# Substitutions in a nanobody against an Hpt domain

The target is an Hpt domain-containing protein from Thalassospira lucentensis, possibly a single domain of it. The site lies on helices and mixes leucines and methionines with polar and acidic residues.

Target sequence: MGLLDRSRFDEMSSALGKDQFAMLIELLPASYQEERAKILKAIEDKDHETFHRAAHTIKGMAGNMAAEDLAEYARSLETYDGAFDEEVHASIAELDRLNEQTVAAMHAALRG

Starting nanobody (VHH): QVQLQESGGGLVQAGGSLRLSCTYSGQTSTVKQVGWFRQAPGKERETVATIIFSNGKTQYADAVKGRFTISRDNAKDTVYLEMNSLKPEDTAVYYCASVILTSGPAFVFNWGQGTQVTVSS

Here is the predicted structure of the unmutated complex.
Amino acid sequence: MGLLDRSRFDEMSSALGKDQFAMLIELLPASYQEERAKILKAIEDKDHETFHRAAHTIKGMAGNMAAEDLAEYARSLETYDGAFDEEVHASIAELDRLNEQTVAAMHAALRG
Amino acid sequence: QVQLQESGGGLVQAGGSLRLSCTYSGQTSTVKQVGWFRQAPGKERETVATIIFSNGKTQYADAVKGRFTISRDNAKDTVYLEMNSLKPEDTAVYYCASVILTSGPAFVFNWGQGTQVTVSS
């Protein structure tokens, strides 16, 4: 299991065309930051519903872009019902790292 | 659902200016990004300019940089393409497209029908 399902990723790039696919890839970091802000607010407010919805959105965005590792990690957060403590903040830091690696992998894959 | 409508195309002399409008309607809160594209006869469609709604970041094709400006009026659900110093090479059908976030949190493209821009020499 890698950061990207390369077969699916390359298929989408060919089907959409490079220009349209680049537009989607460029949107992902901005959309991630929007959902991350909701996650941090949800932790502050102890709002599990908002936390789950934001994680669900990240899962969907990642899955749609063939980013299987990121999607699977976001899925684990989507069902999290535990306390909002230091461990959940560590989980968000890991989500950040995985998102950064994923975006880098997407750009590298676009080049071939 | 989101619908896009381009307007503002027409015939203009070289060196002239034109402003295209892309108005989106329906579930407009789902729109996350808009781009302008163009297609000349017998050529592939190419990106002209894009704007990401959440942070205002814009990008331009090299051929239009410094001449075209993409902007957004959030109150009117409208994105503009201001085209200055037009050249005959800018003649094309111009399309706007949006990236929307669906109810199943996936991104999809929506396309407008296009508006013709013709630049005479």

Numbering runs sequentially along each chain and follows no antibody scheme. All structures and binding outcomes here are computed predictions, not measurements. Each step substitutes binder residues in the parent sequence, the best design so far, and is judged against it.

## 1. Q33L/S54N/F109H

Binder Q33 touches target M23 and L27 and hydrogen-bonds to the M23 backbone. S54 hydrogen-bonds to target E34, and F109 covers target Q20, M23 and L24. Once Q33L/S54N/F109H is introduced, the nanobody becomes a much weaker binder in the prediction. No reliable pose emerges, so lost hydrogen bonds cannot be told apart from poorer packing.

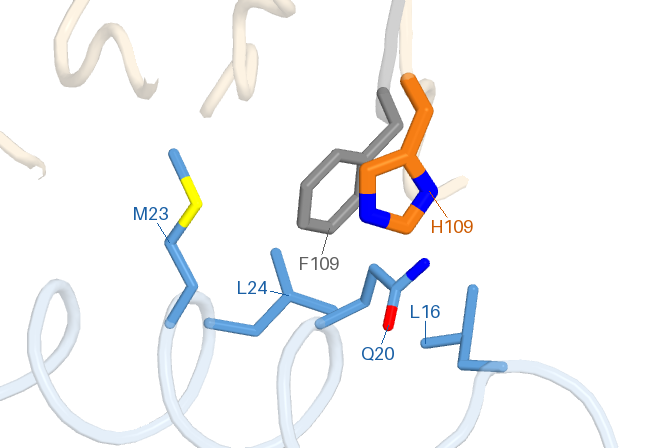
F109H overlaid on the parent pose near L16, Q20, M23 and L24, with the old side chain gray, the new one orange and target residues blue. Dashes in these pictures mark polar contacts in a single prediction; the text goes by what most predictions agree on, which may be fewer bonds.

## 2. Q33H/L101N/P105Y

Binder Q33 meets target M23 and L27. In CDR3, L101 touches target T57, while P105 rests on target H56, T57 and G60 and shares a backbone hydrogen bond with M61. For the Q33H/L101N/P105Y variant, the predicted strength of binding shrinks sharply. The binder cannot be placed with confidence, and no single substitution can be blamed.

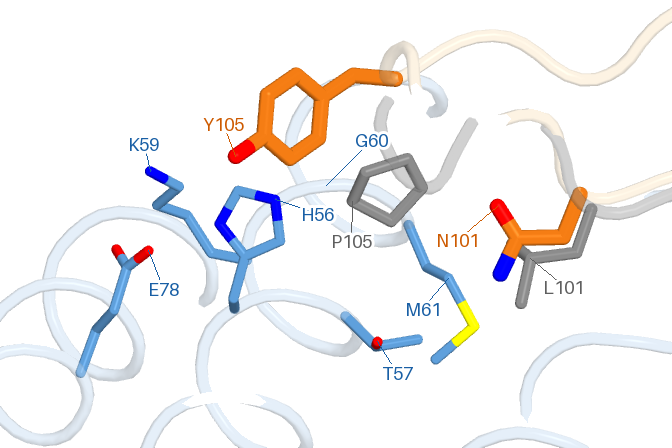
P105Y and L101N overlaid on the parent pose near target H56, T57, G60 and M61.

## 3. T50G/I52T/F107W

In CDR2, T50 touches target M23, and I52 touches target E26 and L27. F107 in CDR3 lies against target L24, L27 and M61. On the matter of T50G/I52T/F107W, modelled binding suffers greatly. The pose is uncertain; the trimmed CDR2 may lose packing, or tryptophan may be too bulky.

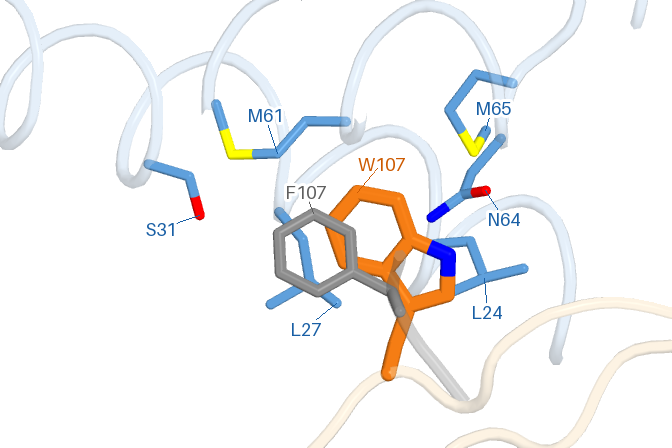
F107W among target L24, L27, S31, M61, N64 and M65.

## 4. K32D

K32 in CDR1 leans on target L27 and forms a salt bridge with E34. With K32D, the nanobody is predicted to become a far weaker binder, with no dependable pose. Charge reversal probably turns attraction to target E34 into repulsion.

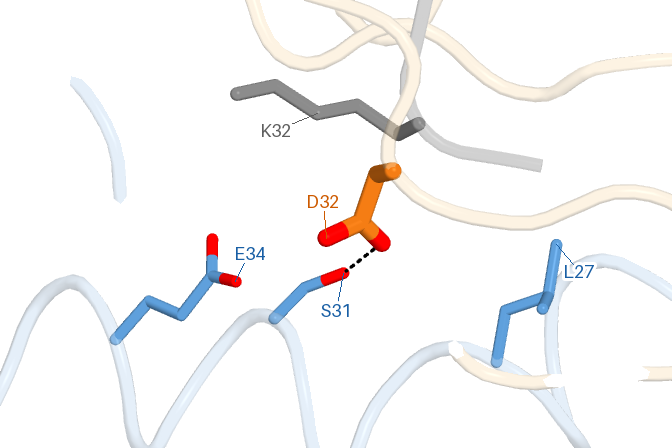
K32D beside target L27, S31 and E34.

## 5. P105M/F107V/F109Q

Binder P105 sits on target H56, T57 and G60, while F107 and F109 together cover target Q20, M23, L24, L27 and M61. For the P105M/F107V/F109Q variant, the computed strength of binding shrinks.

M105 only grazes target N64, Q109 grazes target Q20, and V107 has no stable partner. Binder L101, G104 and V108 gain contacts, but T50 and S54 lose theirs. The gains apparently cannot replace the packing of the proline and two aromatic rings.

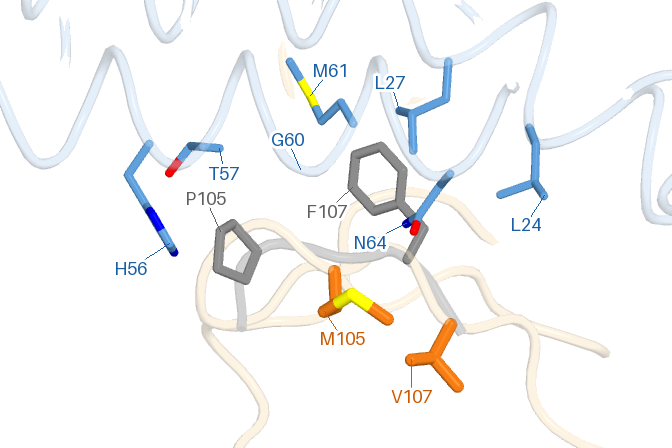
P105M and F107V near target L24, L27, H56, T57, M61 and N64.

## 6. Q33S/I52K/F109T

Binder Q33, I52 and F109 all touch the target helix running from Q20 to L27. On the matter of Q33S/I52K/F109T, predicted binding suffers severely. No trustworthy pose results. Shorter or more polar side chains may leave target M23, L24 and L27 poorly covered.

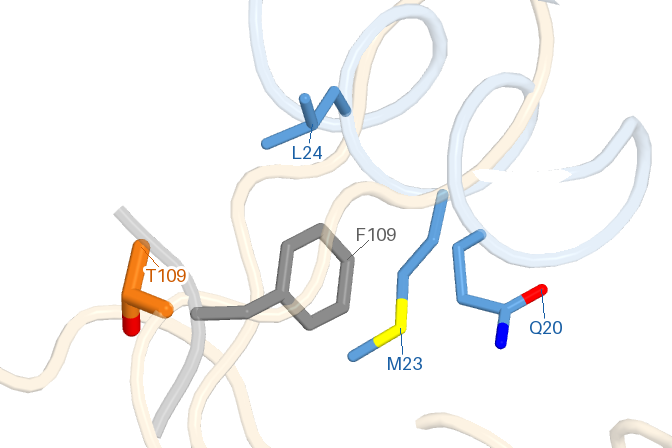
F109T overlaid on the parent pose near target Q20, M23 and L24.

## 7. V34P/F107L/F109A

V34 in CDR1 just brushes target M23, and binder F107 and F109 pack around target L24. Once V34P/F107L/F109A is introduced, the nanobody is expected to bind far more weakly. Its placement is unresolved. Both rings are gone, and proline may also distort the binder's strand, so the cause could be packing or folding.

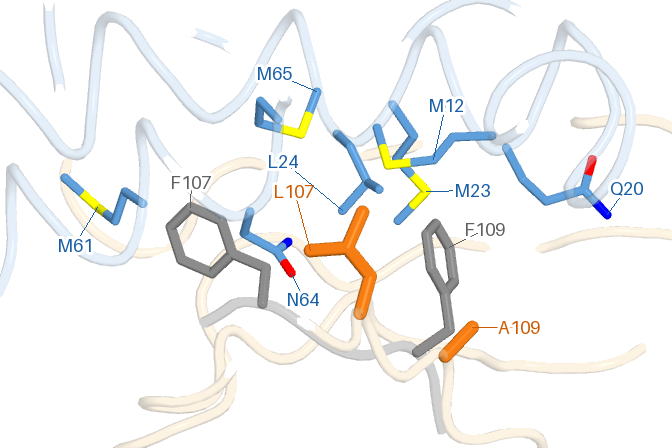
F107L and F109A overlaid on the parent pose near target Q20, M23, L24, M61 and M65.

## 8. Q33M/G35I/F109I

Binder Q33 and F109 both lie against target M23, which G35 hardly reaches. For the Q33M/G35I/F109I variant, the modelled strength of binding falls steeply, and no credible pose is found. All the new residues are hydrophobic, which suggests that shape or hydrogen bonding also matters around this methionine.

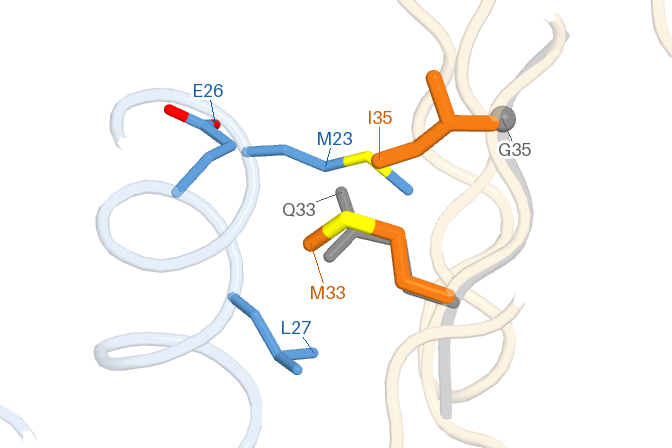
Q33M and G35I overlaid on the parent pose near target M23, E26 and L27.

## 9. L101S

L101 in CDR3 rests on target T57. On the matter of L101S, predicted binding suffers. Serine makes no lasting contact, binder P105 loses its backbone hydrogen bond to target M61, and binder A106 no longer packs against target N64. The leucine probably helps hold the loop in position, beyond making its own contact.

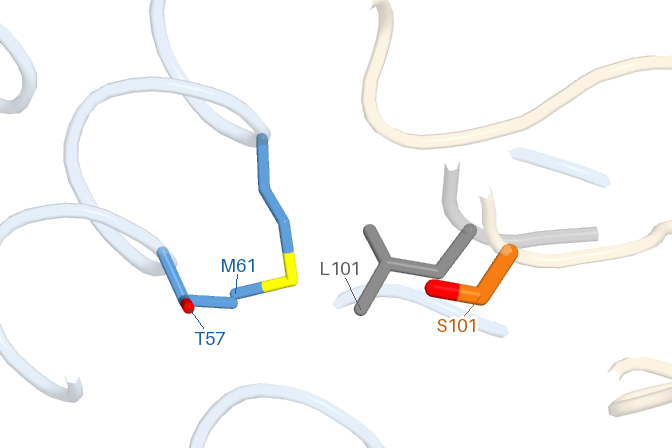
L101S beside target T57 and M61.

## 10. Q59Y

Q59 in CDR2 makes only glancing contact with target E26. Once Q59Y is introduced, the nanobody becomes a tighter binder in the prediction, and this variant is the new parent sequence.

The tyrosine has no consistent target contact. Binder L101 now meets target M61, while binder Q33, S54 and P105 lose their hydrogen bonds to the target. These contacts do not explain the gain.

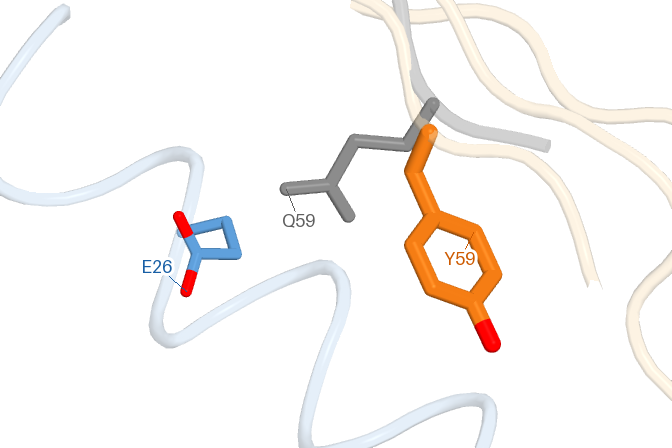
Q59Y near target E26.

## 11. G35N/S54G/F109S

Binder G35 skims target M23, S54 touches target E34, and F109 covers target Q20, M23 and L24. For the G35N/S54G/F109S variant, the expected strength of binding shrinks greatly. There is no reliable pose to inspect. Loss of the ring and crowding at binder position 35 are both plausible causes.

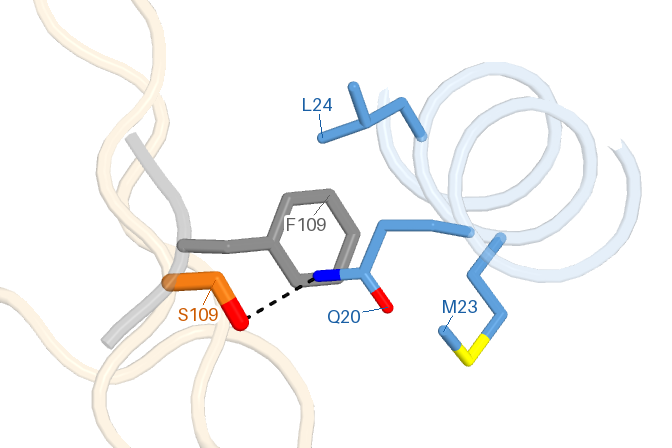
F109S beside target Q20, M23 and L24.

## 12. S103E/G104S/P105F

In CDR3, S103 has no regular partner, G104 grazes target H56, and P105 rests on target H56, T57 and G60. On the matter of S103E/G104S/P105F, computed binding improves. These substitutions join Q59Y in the parent sequence.

F105 keeps the proline's partners and adds target M61. Both S104 and F105 make backbone hydrogen bonds to target N64, while E103 stays unengaged. Binder F107 gives up its own backbone bond to N64 but reaches target L28 and M65. The loop seems to settle more fully onto the hydrophobic surface, although no substitution can be credited alone.

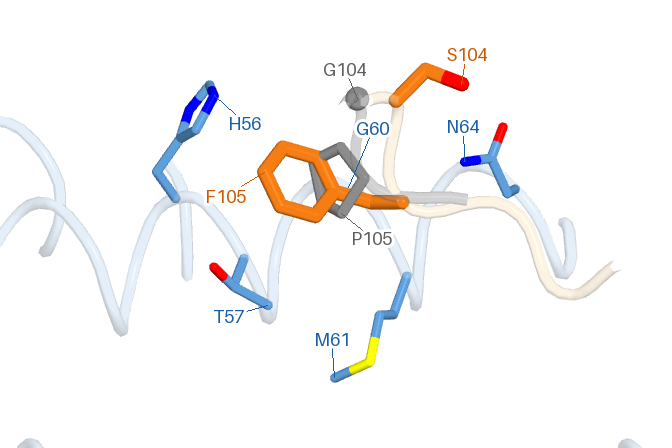
P105F and G104S near target H56, T57, G60, M61 and N64.

## 13. K32V

Binder K32 still touches target L27 and pairs with E34. Once K32V is introduced, the nanobody is predicted to become a much weaker binder.

Valine keeps the L27 contact but cannot form the salt bridge. Binder F37, S104 and F107 also lose contacts, while Q33 and V99 gain some with target M23. Together with K32D, this suggests that the lysine's charge and reach matter, and that avoiding repulsion is not enough.

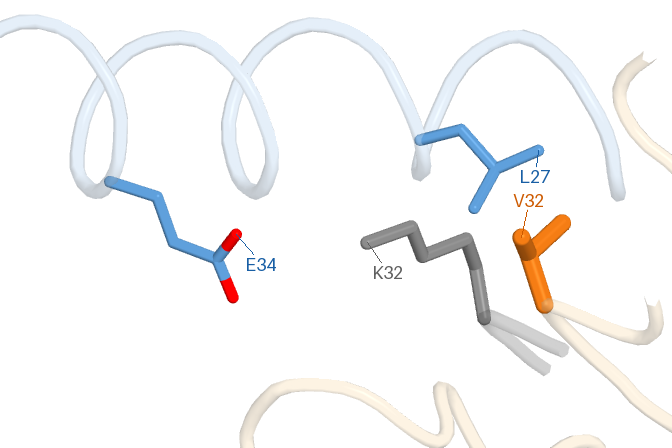
K32V beside target L27 and E34.

## 14. S54Y/F105Y/F107I

Binder S54 touches target E34, and F105 covers target H56, T57, G60 and M61. F107 nestles among target L24, L27, L28, S31, M61 and M65. For the S54Y/F105Y/F107I variant, the predicted strength of binding shrinks sharply.

Y54 reaches the target's Q33 and E34, but Y105 keeps only target H56 and T57. I107 gains target N64 while losing L28, S31 and M65, and the backbone bonds from binder positions 104 and 105 to N64 disappear. A poorer CDR3 fit probably outweighs the added contacts.

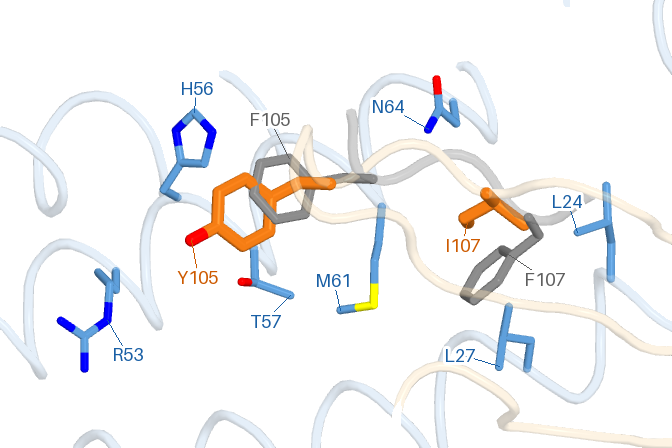
F107I and F105Y near target L24, L27, H56, T57, M61 and N64.

## 15. F105R/A106Y/F107Y

Binder F105 and F107 both press against target M61, and A106 between them just reaches target N64. On the matter of F105R/A106Y/F107Y, modelled binding suffers.

R105 hydrogen-bonds to target T57 and keeps most of the earlier contacts, though not H56. Y106 lies against target N64. Y107 hydrogen-bonds to target S31 but loses L28 and M61. The new polar contacts seem not to repay the lost hydrophobic packing, perhaps because polar groups must shed water to make them.

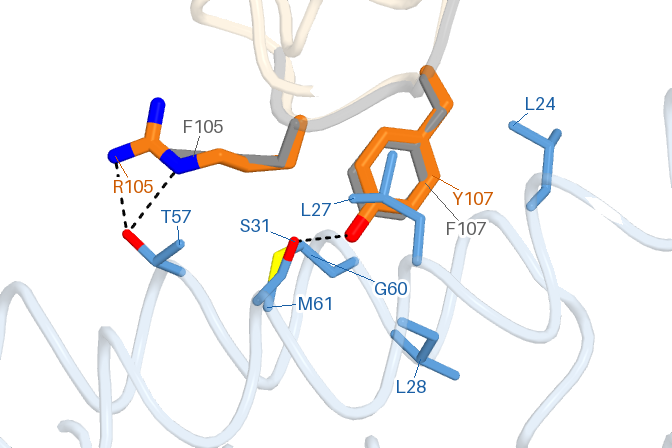
F107Y and F105R near target L24, L27, L28, S31, T57 and M61.

## 16. L101I/F105Y/F107G

Binder L101, F105 and F107 converge on target M61, with F107 also covering the nearby leucines. Once L101I/F105Y/F107G is introduced, the nanobody is computed to bind far more weakly.

The pose shifts, and I101 takes over much of the vacated surface, touching target L24, L27, L28, M61 and M65. Y105 and G107 scarcely meet the target, and backbone bonding to target N64 passes to binder T102 and E103. Covering the patch from another position apparently does not replace the original loop arrangement.

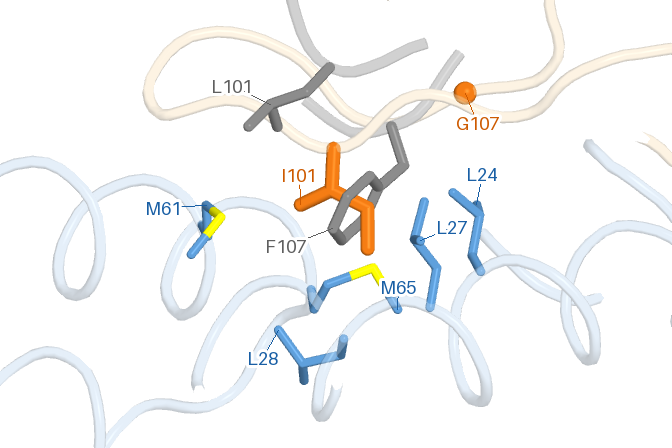
F107G and L101I near target L24, L27, L28, M61 and M65, with the parent binder overlaid on the new pose.

## 17. K32N/Q33I/V99E

Binder K32 pairs with target E34, Q33 touches target M23 and L27, and V99 in CDR3 touches target L24 and L27. For the K32N/Q33I/V99E variant, the expected strength of binding drops greatly, and the pose is undetermined. Losing the lysine may be sufficient, and a carboxylate facing leucines could add a penalty.

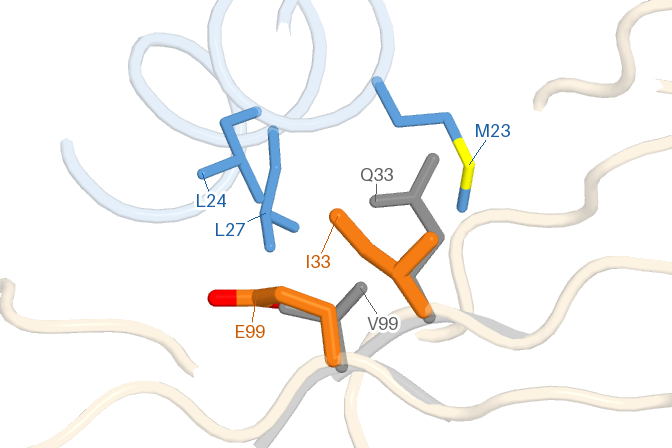
Q33I and V99E overlaid on the parent pose near target M23, L24 and L27.

## 18. G35W

G35 in CDR1 makes only faint contact with target M23. On the matter of G35W, predicted binding suffers heavily, and no convincing pose remains. Glycine probably leaves room for the methionine or for neighboring binder side chains. The variants carrying G35I and G35N fit this reading, although they contain other substitutions.

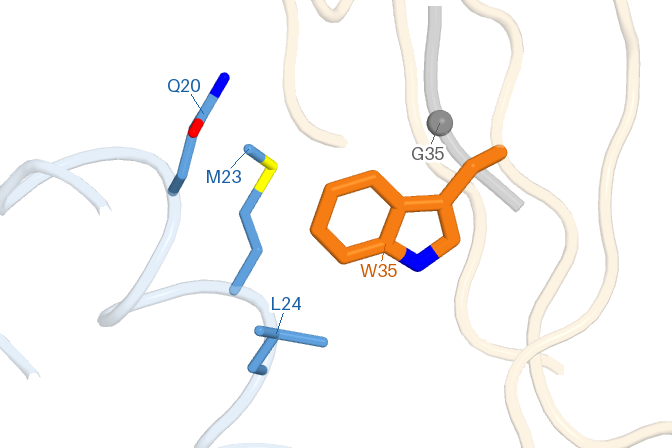
G35W beside target Q20, M23 and L24.

## The resulting design

The best design comes from step 12 and carries Q59Y/S103E/G104S/P105F. It is predicted to bind far better than the starting nanobody, and its interface is modelled with confidence.

Final sequence: QVQLQESGGGLVQAGGSLRLSCTYSGQTSTVKQVGWFRQAPGKERETVATIIFSNGKTYYADAVKGRFTISRDNAKDTVYLEMNSLKPEDTAVYYCASVILTESFAFVFNWGQGTQVTVSS

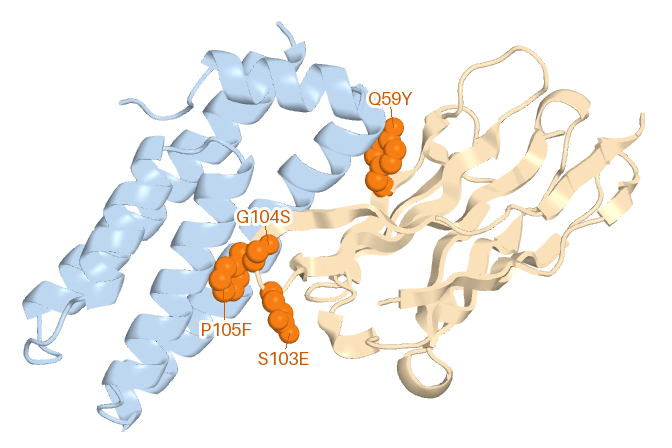
The final complex, with the target pale blue, the binder pale orange and side chains that differ from the start as orange spheres.

## What this target wants from a binder

The predictions favor a CDR3 that lays phenylalanines across the target's helices. Binder F107 fills the largely hydrophobic patch of target L24, L27, L28, S31, M61 and M65. It is flanked by F109 on target L16, Q20, M23 and L24, and by F105 on target H56, T57, G60 and M61. These positions change only in combination, so their individual weights are inferred. Leucine at binder position 101 appears to support the loop, whose backbone at 104 and 105 bonds to target N64.

Outside CDR3, the predictions favor lysine at binder position 32, opposite target E34, and glycine at 35. Binder Q33, F37, T50 and I52 help cover target M23 and L27, while binder K57 and T47 make polar contacts with target E26 and D19, respectively. Tyrosine at binder position 59 is favored for reasons the contacts do not reveal.

The predictions disfavor removing the binder's positive charge at 32, adding bulk at 35, or putting serine at 101. They also disfavor every tested combination that replaces a CDR3 phenylalanine, even where new hydrogen bonds form.